Student: The target is a transcriptional regulator: MADDLFKALADPTRRTILDELAEKSGQTLFEICSRLSMKHRLGISRQAVSQHLAVLEAAGLVETRREGRYKFHDLNTAPLGQITERWPAPDPSGPEESPP
The starting nanobody is: EVQLVESGGGLVQPGGSLTLSCAASGFTVSNFEMAWYRQAPGKKRELVAGIFFSGNTTYMDSVKGRFTISRDNAKNSVYLQMNSLRAEDTAVYYCAADGDVGSSELYWGQGTLVTVSS

A model of the two together, with the target as the first chain:
Amino acid sequence: MADDLFKALADPTRRTILDELAEKSGQTLFEICSRLSMKHRLGISRQAVSQHLAVLEAAGLVETRREGRYKFHDLNTAPLGQITERWPAPDPSGPEESPP
Amino acid sequence: EVQLVESGGGLVQPGGSLTLSCAASGFTVSNFEMAWYRQAPGKKRELVAGIFFSGNTTYMDSVKGRFTISRDNAKNSVYLQMNSLRAEDTAVYYCAADGDVGSSELYWGQGTLVTVSS
Repeated sequence: MADDLFKALADPTRRTILDELAEKSGQTLFEICSRLSMKHRLGISRQAVSQHLAVLEAAGLVETRREGRYKFHDLNTAPLGQITERWPAPDPSGPEESPP
Repeated sequence: EVQLVESGGGLVQPGGSLTLSCAASGFTVSNFEMAWYRQAPGKKRELVAGIFFSGNTTYMDSVKGRFTISRDNAKNSVYLQMNSLRAEDTAVYYCAADGDVGSSELYWGQGTLVTVSS
């Protein structure tokens, strides 16, 4: 629901994780942790990042897949449509309903 | 059993170079994400450089352009080439491996000391 989505987005660390996944898809927990530490100077533990990813996955904003021994994380923007449906853009062309 | 053994640390003057080596056993380094961490006295262990499953690398800002992480699959080893060393690079350097099979913990080597002092 929208409340779960807003709660997932409220945390600045989770928004940073989403930004990194938007820049590069298919990241492991290790690569995400490394980017947060090195690019964003976040001194956050591996366990805390894993918990953030679980919250994002539960909200549908992160999808995971396992390849071999690794879990990969991808950004999924589909749930963000709930926001635009609640407060639609005033454009009558409807650009958000049938993207190419 | 997974083992990581670091070597190549030592005393070097500012502006000097060192190559750290990490010999791995019990796994194949090309199938793992690998990293170098360091810990200065009284400070937290920090990530210095990582090499990921995709082949991409990343570096902390203060070492970017000076340090290079690489793999040699034939020797089952990971390296950290350290150039233009500075006093703030003085630390124990650790090799780490991430198996990511439901594990929240990394595999660690014993560490190798790098001292940068005139």
How does it sit?

Tutor: All structures and outcomes here are computed, plausible guesses rather than measurements. Numbering runs sequentially along each chain. The binder's Glu33, Ala35, Phe52 and Asp98 surround target Phe30, while CDR3 reaches target Arg46 and Arg69.

Student: The first candidate is p.Glu33Ile/p.Ser54Asp/p.Asp100Tyr. In CDR1, Glu33 hydrogen-bonds to target Thr28; the others make little contact.

Tutor: It comes out behind in the prediction, with no reliable pose. Isoleucine cannot make that side-chain bond, which may contribute.

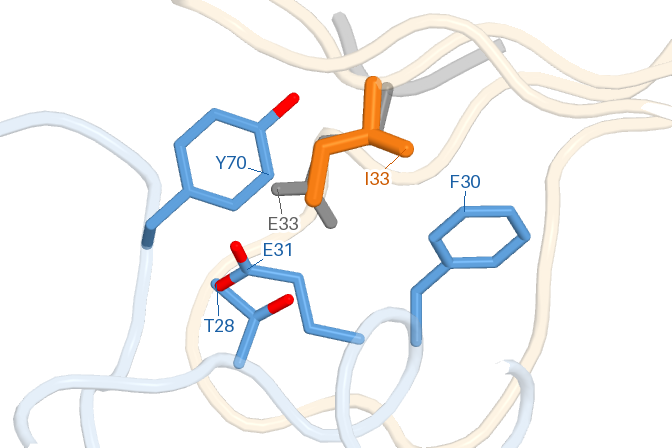
Binder p.Glu33Ile (old side chain gray, new orange) with target Thr28, Phe30, Glu31 and Tyr70 (blue). In every panel, a dashed line is a polar contact in that particular model; only those that persist from model to model count as bonds in the text.

Student: What about p.Asp100Gly/p.Gly102Asp in CDR3? Asp100 grazes target Arg46, Arg69 and Tyr70; Gly102 has no steady partner.

Tutor: A predicted gain makes this the current lead. Neither position adds contacts, though binder Asn56 now meets target Lys24. Moving the glycine may let the loop settle differently.

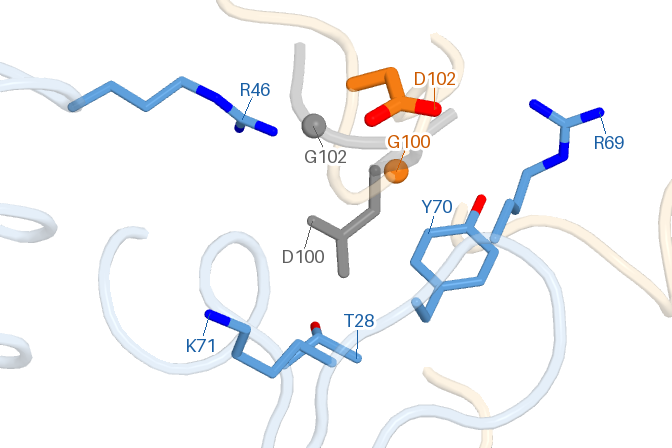
Binder p.Asp100Gly/p.Gly102Asp with target Arg46, Arg69 and Tyr70.

Student: And p.Glu33Asp/p.Met34Leu/p.Asn56Ser? Glu33 lies near target Glu31, Met34 brushes target Phe30, and Asn56 in CDR2 rests against target Lys24.

Tutor: It scores above the current lead and replaces it. Asp33 keeps the bond to target Thr28, and Ser56 bonds to target Glu31. The shorter acid probably eases repulsion, but no substitution can be credited alone.

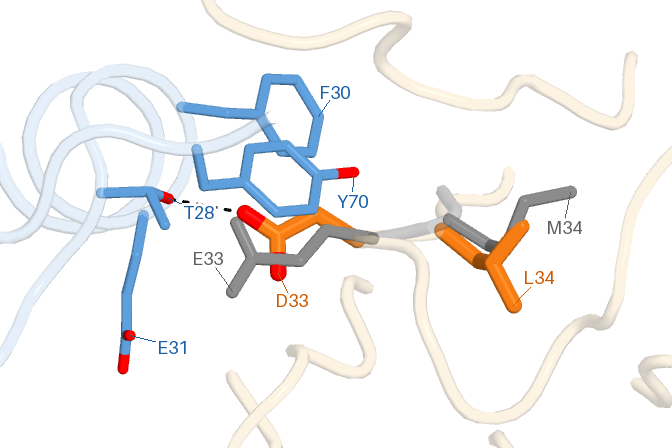
Binder p.Glu33Asp/p.Met34Leu with target Thr28, Phe30 and Glu31.

Student: Next is p.Leu34Trp/p.Gly100Val/p.Val101Trp. The first two positions hardly touch; Val101 lies against target Arg66, Tyr70 and Lys71.

Tutor: The predicted loss is large. Trp101 keeps those contacts, but Asp98 loses its backbone hydrogen bond with target Tyr70. Added bulk may displace the loops.

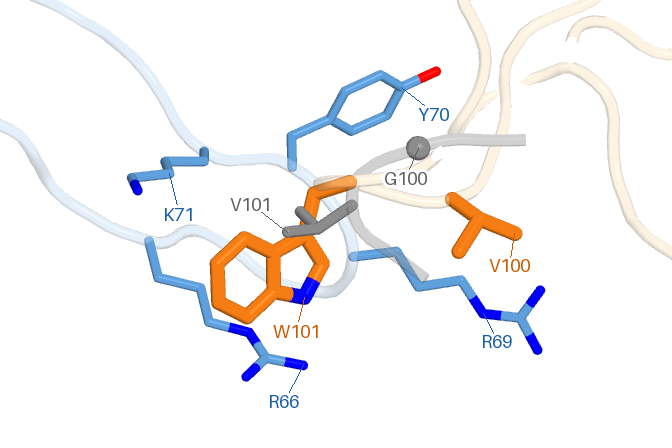
Binder p.Gly100Val/p.Val101Trp with target Arg66, Arg69, Tyr70 and Lys71.

Student: How about p.Asn31Tyr/p.Phe52Asn/p.Gly100Asp? Phe52 in CDR2 covers target Phe30, Glu31 and Ser34; the others only skim the surface.

Tutor: It falls far behind, without a convincing predicted pose. Removing the aromatic ring from target Phe30 is a plausible cause.

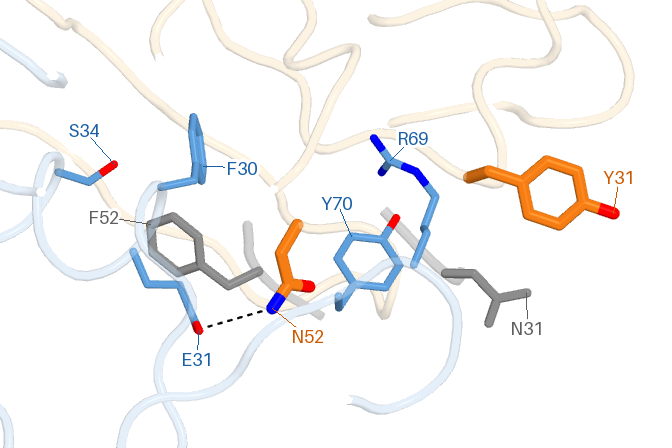
Binder p.Asn31Tyr/p.Phe52Asn with target Phe30, Glu31, Ser34 and Tyr70.

Student: And p.Ser56Met/p.Asp98Thr/p.Ser103Ala? Ser56 bonds to target Glu31, and Asp98 forms a salt bridge with target Arg46, which Ser103 grazes.

Tutor: This is predicted to destabilize the complex greatly. No dependable pose emerges, but the new side chains can supply neither that bond nor the bridge, which probably matters.

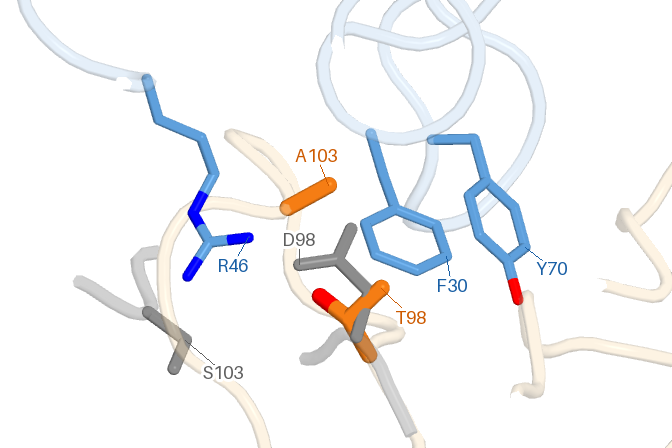
Binder p.Asp98Thr/p.Ser103Ala with target Phe30, Arg46 and Tyr70.

Student: What of p.Phe53Tyr/p.Ser54Arg/p.Asp98Glu? Phe53 contacts target Tyr70 and Phe72, Ser54 bonds to target Lys24, and Asp98 holds that bridge.

Tutor: It scores far below the current lead. Tyr53 packs similarly, and Glu98 keeps the bridge but loses target Tyr70. Arg54 finds no stable partner, perhaps repelled by target Lys24.

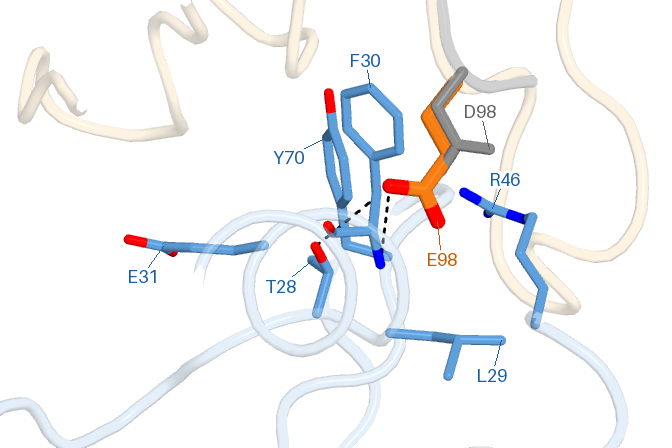
Binder p.Asp98Glu with target Phe30, Arg46 and Tyr70.

Student: Then p.Asp33Thr/p.Ala35Leu/p.Gly99Asp? Asp33 bonds to target Thr28, Ala35 touches target Phe30, and Gly99 has a backbone bond with target Arg69.

Tutor: The prediction is a large loss. Thr33 drops the bond to target Thr28, and Phe52 leaves target Phe30, possibly crowded out by Leu35.

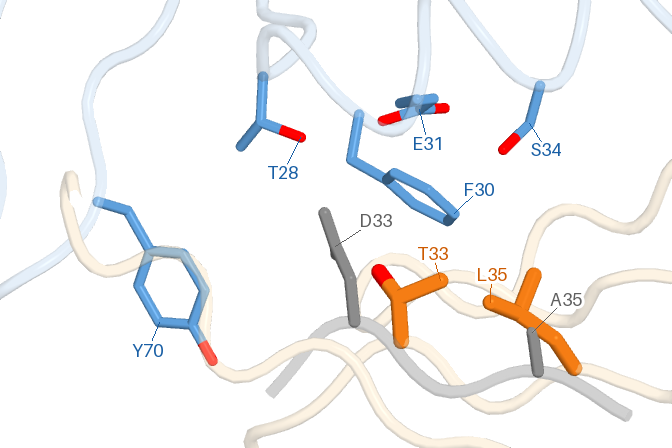
Binder p.Asp33Thr/p.Ala35Leu with target Thr28, Phe30 and Tyr70.

Student: What happens with p.Phe53Leu/p.Val101Gly/p.Ser104Asp? Phe53 and Val101 both lean on target Tyr70; Ser104 has no steady contact.

Tutor: It comes out ahead in the prediction and becomes the current lead. Leu53 preserves the packing, Gly101 retains a backbone bond with target Arg69, and Asp104 forms a salt bridge with target Arg46. That charge pairing may help, as may new bonds from Ser54 and Ser56 to target Glu31 and Arg35, respectively.

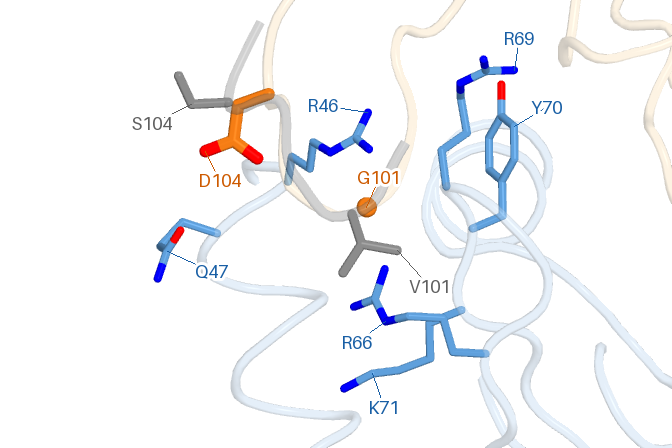
Binder p.Val101Gly/p.Ser104Asp with target Arg46, Arg69 and Tyr70.

Student: And p.Ser56Gln/p.Thr58Ile/p.Gly101Tyr? Ser56 and Gly101 make those bonds, while Thr58 touches target Arg35, Met38 and Lys39.

Tutor: It scores below the current lead. Tyr101 adds packing, but positions 54 and 56 both lose their bonds to target Glu31, which may outweigh it.

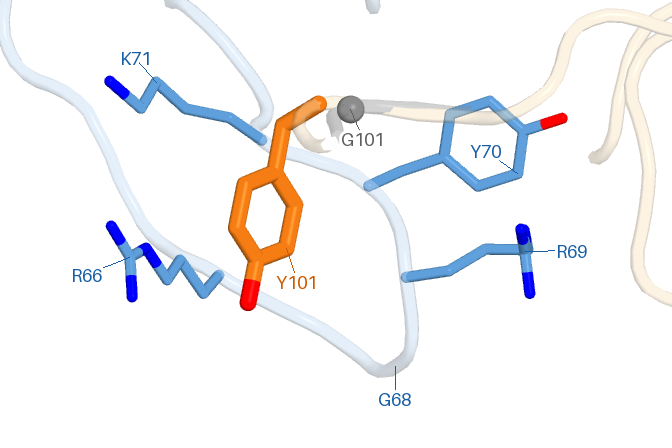
Binder p.Gly101Tyr with target Arg66, Arg69, Tyr70 and Lys71.

Student: How does p.Phe32Trp/p.Asp98Leu/p.Ser103Asp fare? Phe32 rests on target Arg69; Asp98 pairs with target Arg46, which Ser103 brushes.

Tutor: Far behind in the prediction. Trp32 slips off target Arg69, and Leu98 still touches target Phe30 but cannot form the bridge. Both changes likely cost something.

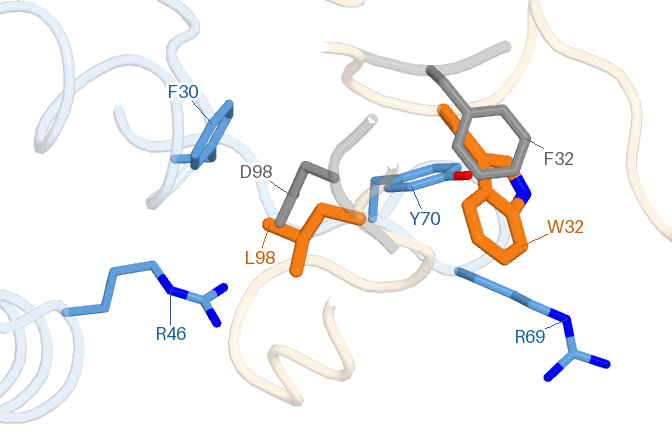
Binder p.Phe32Trp/p.Asp98Leu with target Phe30, Arg46 and Arg69.

Student: Consider p.Asn31Ile/p.Ser54Tyr/p.Ser56His. Asn31 skims target Arg69 and Tyr70, and both serines bond to target Glu31.

Tutor: That brings a large predicted loss. Tyr54 reaches target Glu67 and Phe72 instead, and His56 keeps only its contact with target Lys24. Rings seem to fit the serines' polar network poorly.

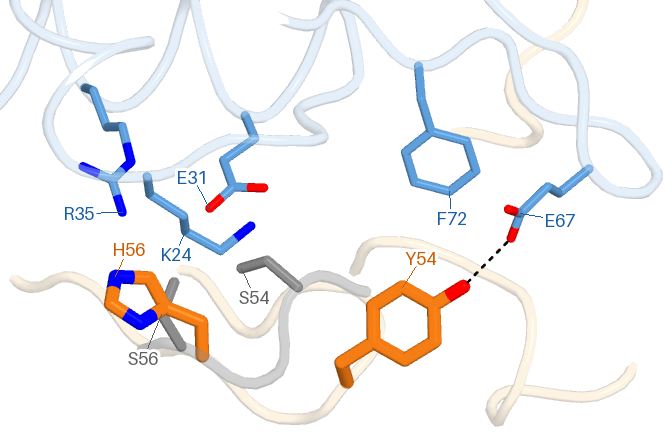
Binder p.Ser54Tyr/p.Ser56His, the old binder overlaid on the new pose, with target Lys24, Glu31, Glu67 and Phe72.

Student: And p.Ser56Tyr/p.Asp102Glu? Ser56 links target Glu31 and Arg35; Asp102 has no regular partner.

Tutor: It is predicted to destabilize the complex. Glu102 makes only glancing contacts, and Tyr56 bonds to target Arg35 alone, perhaps too long to serve both partners.

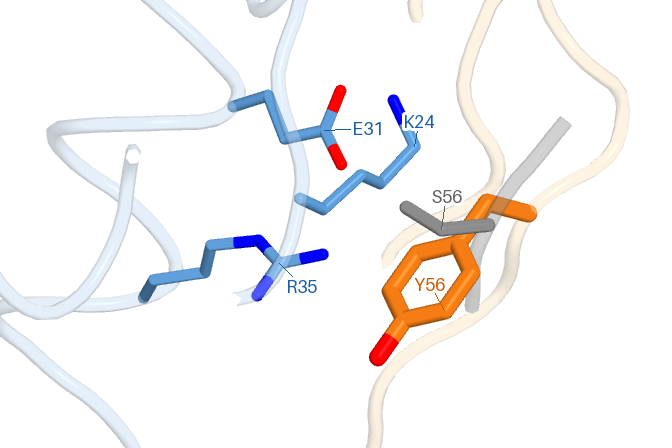
Binder p.Ser56Tyr with target Lys24, Glu31 and Arg35.

Student: What about p.Phe32Val/p.Asp98Val/p.Gly100Gln? Phe32 meets target Arg69, Asp98 bridges to target Arg46, and Gly100 grazes both.

Tutor: It scores below the current lead. Gln100 picks up target Arg69 as Val32 releases it, but the missing salt bridge probably hurts.

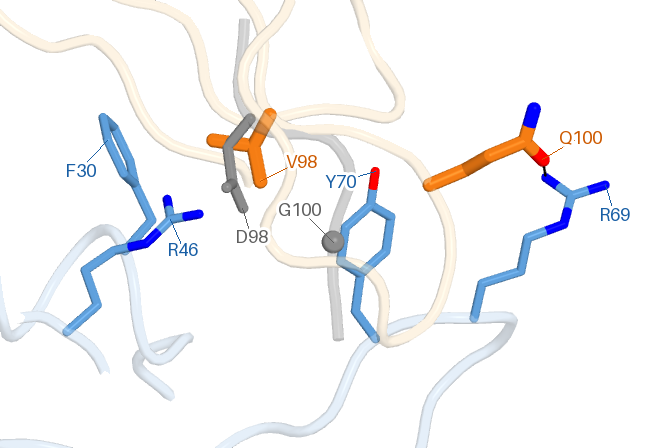
Binder p.Asp98Val/p.Gly100Gln with target Phe30, Arg46 and Arg69.

Student: Then p.Phe32Arg/p.Gly99Leu/p.Asp102Asn? Phe32 lies against target Arg69, Gly99 just brushes it, and Asp102 is unengaged.

Tutor: The prediction puts it far behind. Leu99 gains a backbone bond with target Arg69, but Arg32 places a positive charge beside that same arginine, a likely repulsion.

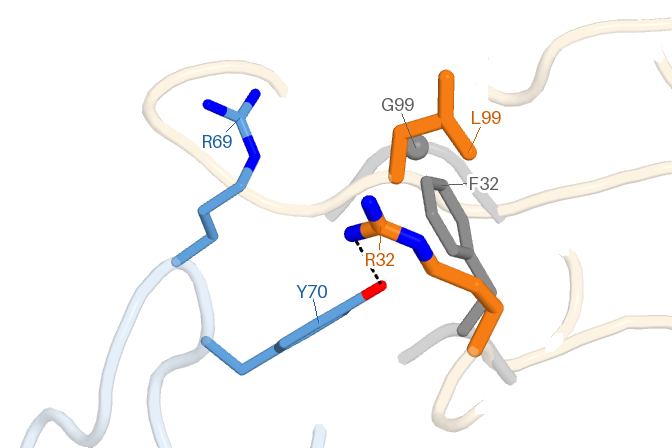
Binder p.Phe32Arg/p.Gly99Leu with target Arg69 and Tyr70.

Student: And p.Thr58Ala/p.Gly99Leu/p.Leu106Phe? Thr58 contacts target Arg35, Met38 and Lys39, Gly99 skims target Arg69, and Leu106 touches target Phe30.

Tutor: This is predicted to stabilize the complex and is kept. Phe106 meets target Phe30, Leu99 again bonds through the backbone, and the smaller Ala58 may allow Thr57 its new backbone bond with target Arg35. Leu99 was therefore probably not the previous candidate's main problem.

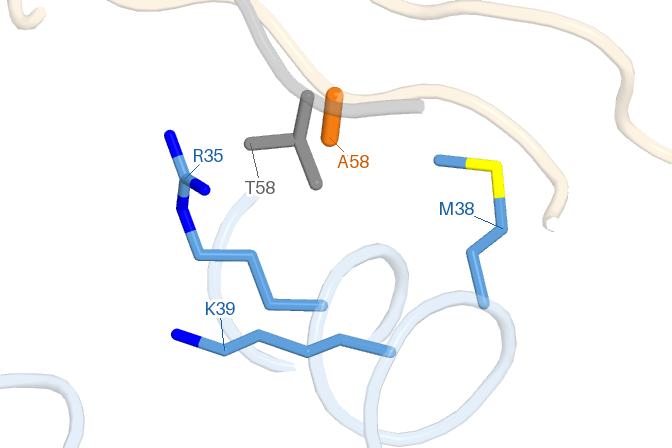
Binder p.Thr58Ala with target Arg35, Met38 and Lys39.

Student: Which design is best overall?

Tutor: That one, far ahead of the start in the prediction and with a confidently modelled interface: EVQLVESGGGLVQPGGSLTLSCAASGFTVSNFDLAWYRQAPGKKRELVAGIFLSGSTAYMDSVKGRFTISRDNAKNSVYLQMNSLRAEDTAVYYCAADLGGDSDEFYWGQGTLVTVSS

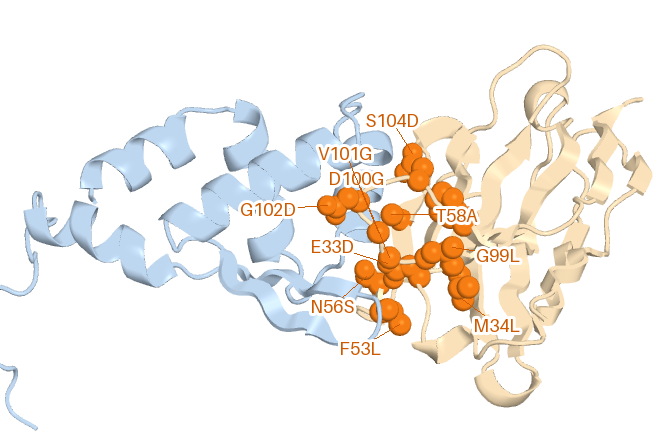
The final complex, target pale blue and binder pale orange, with side chains changed from the start as orange spheres.

Student: So what does this target want from a binder?

Tutor: The predictions favor hydrophobic packing around target Phe30, from a small Ala35 and aromatic Phe52 and Phe106, with Leu53 against target Tyr70 and Phe72, and Phe32 against target Arg69. They favor short acids: Asp33 bonding to target Thr28, and Asp98 and Asp104 pairing with target Arg46. Small, polar Ser54 and Ser56 suit the patch of target Lys24, Glu31 and Arg35.

Because substitutions come in groups, each preference is an inference. Still, the predictions discourage replacing Asp98, enlarging those serines, or putting positive charge beside target Arg69 or Lys24.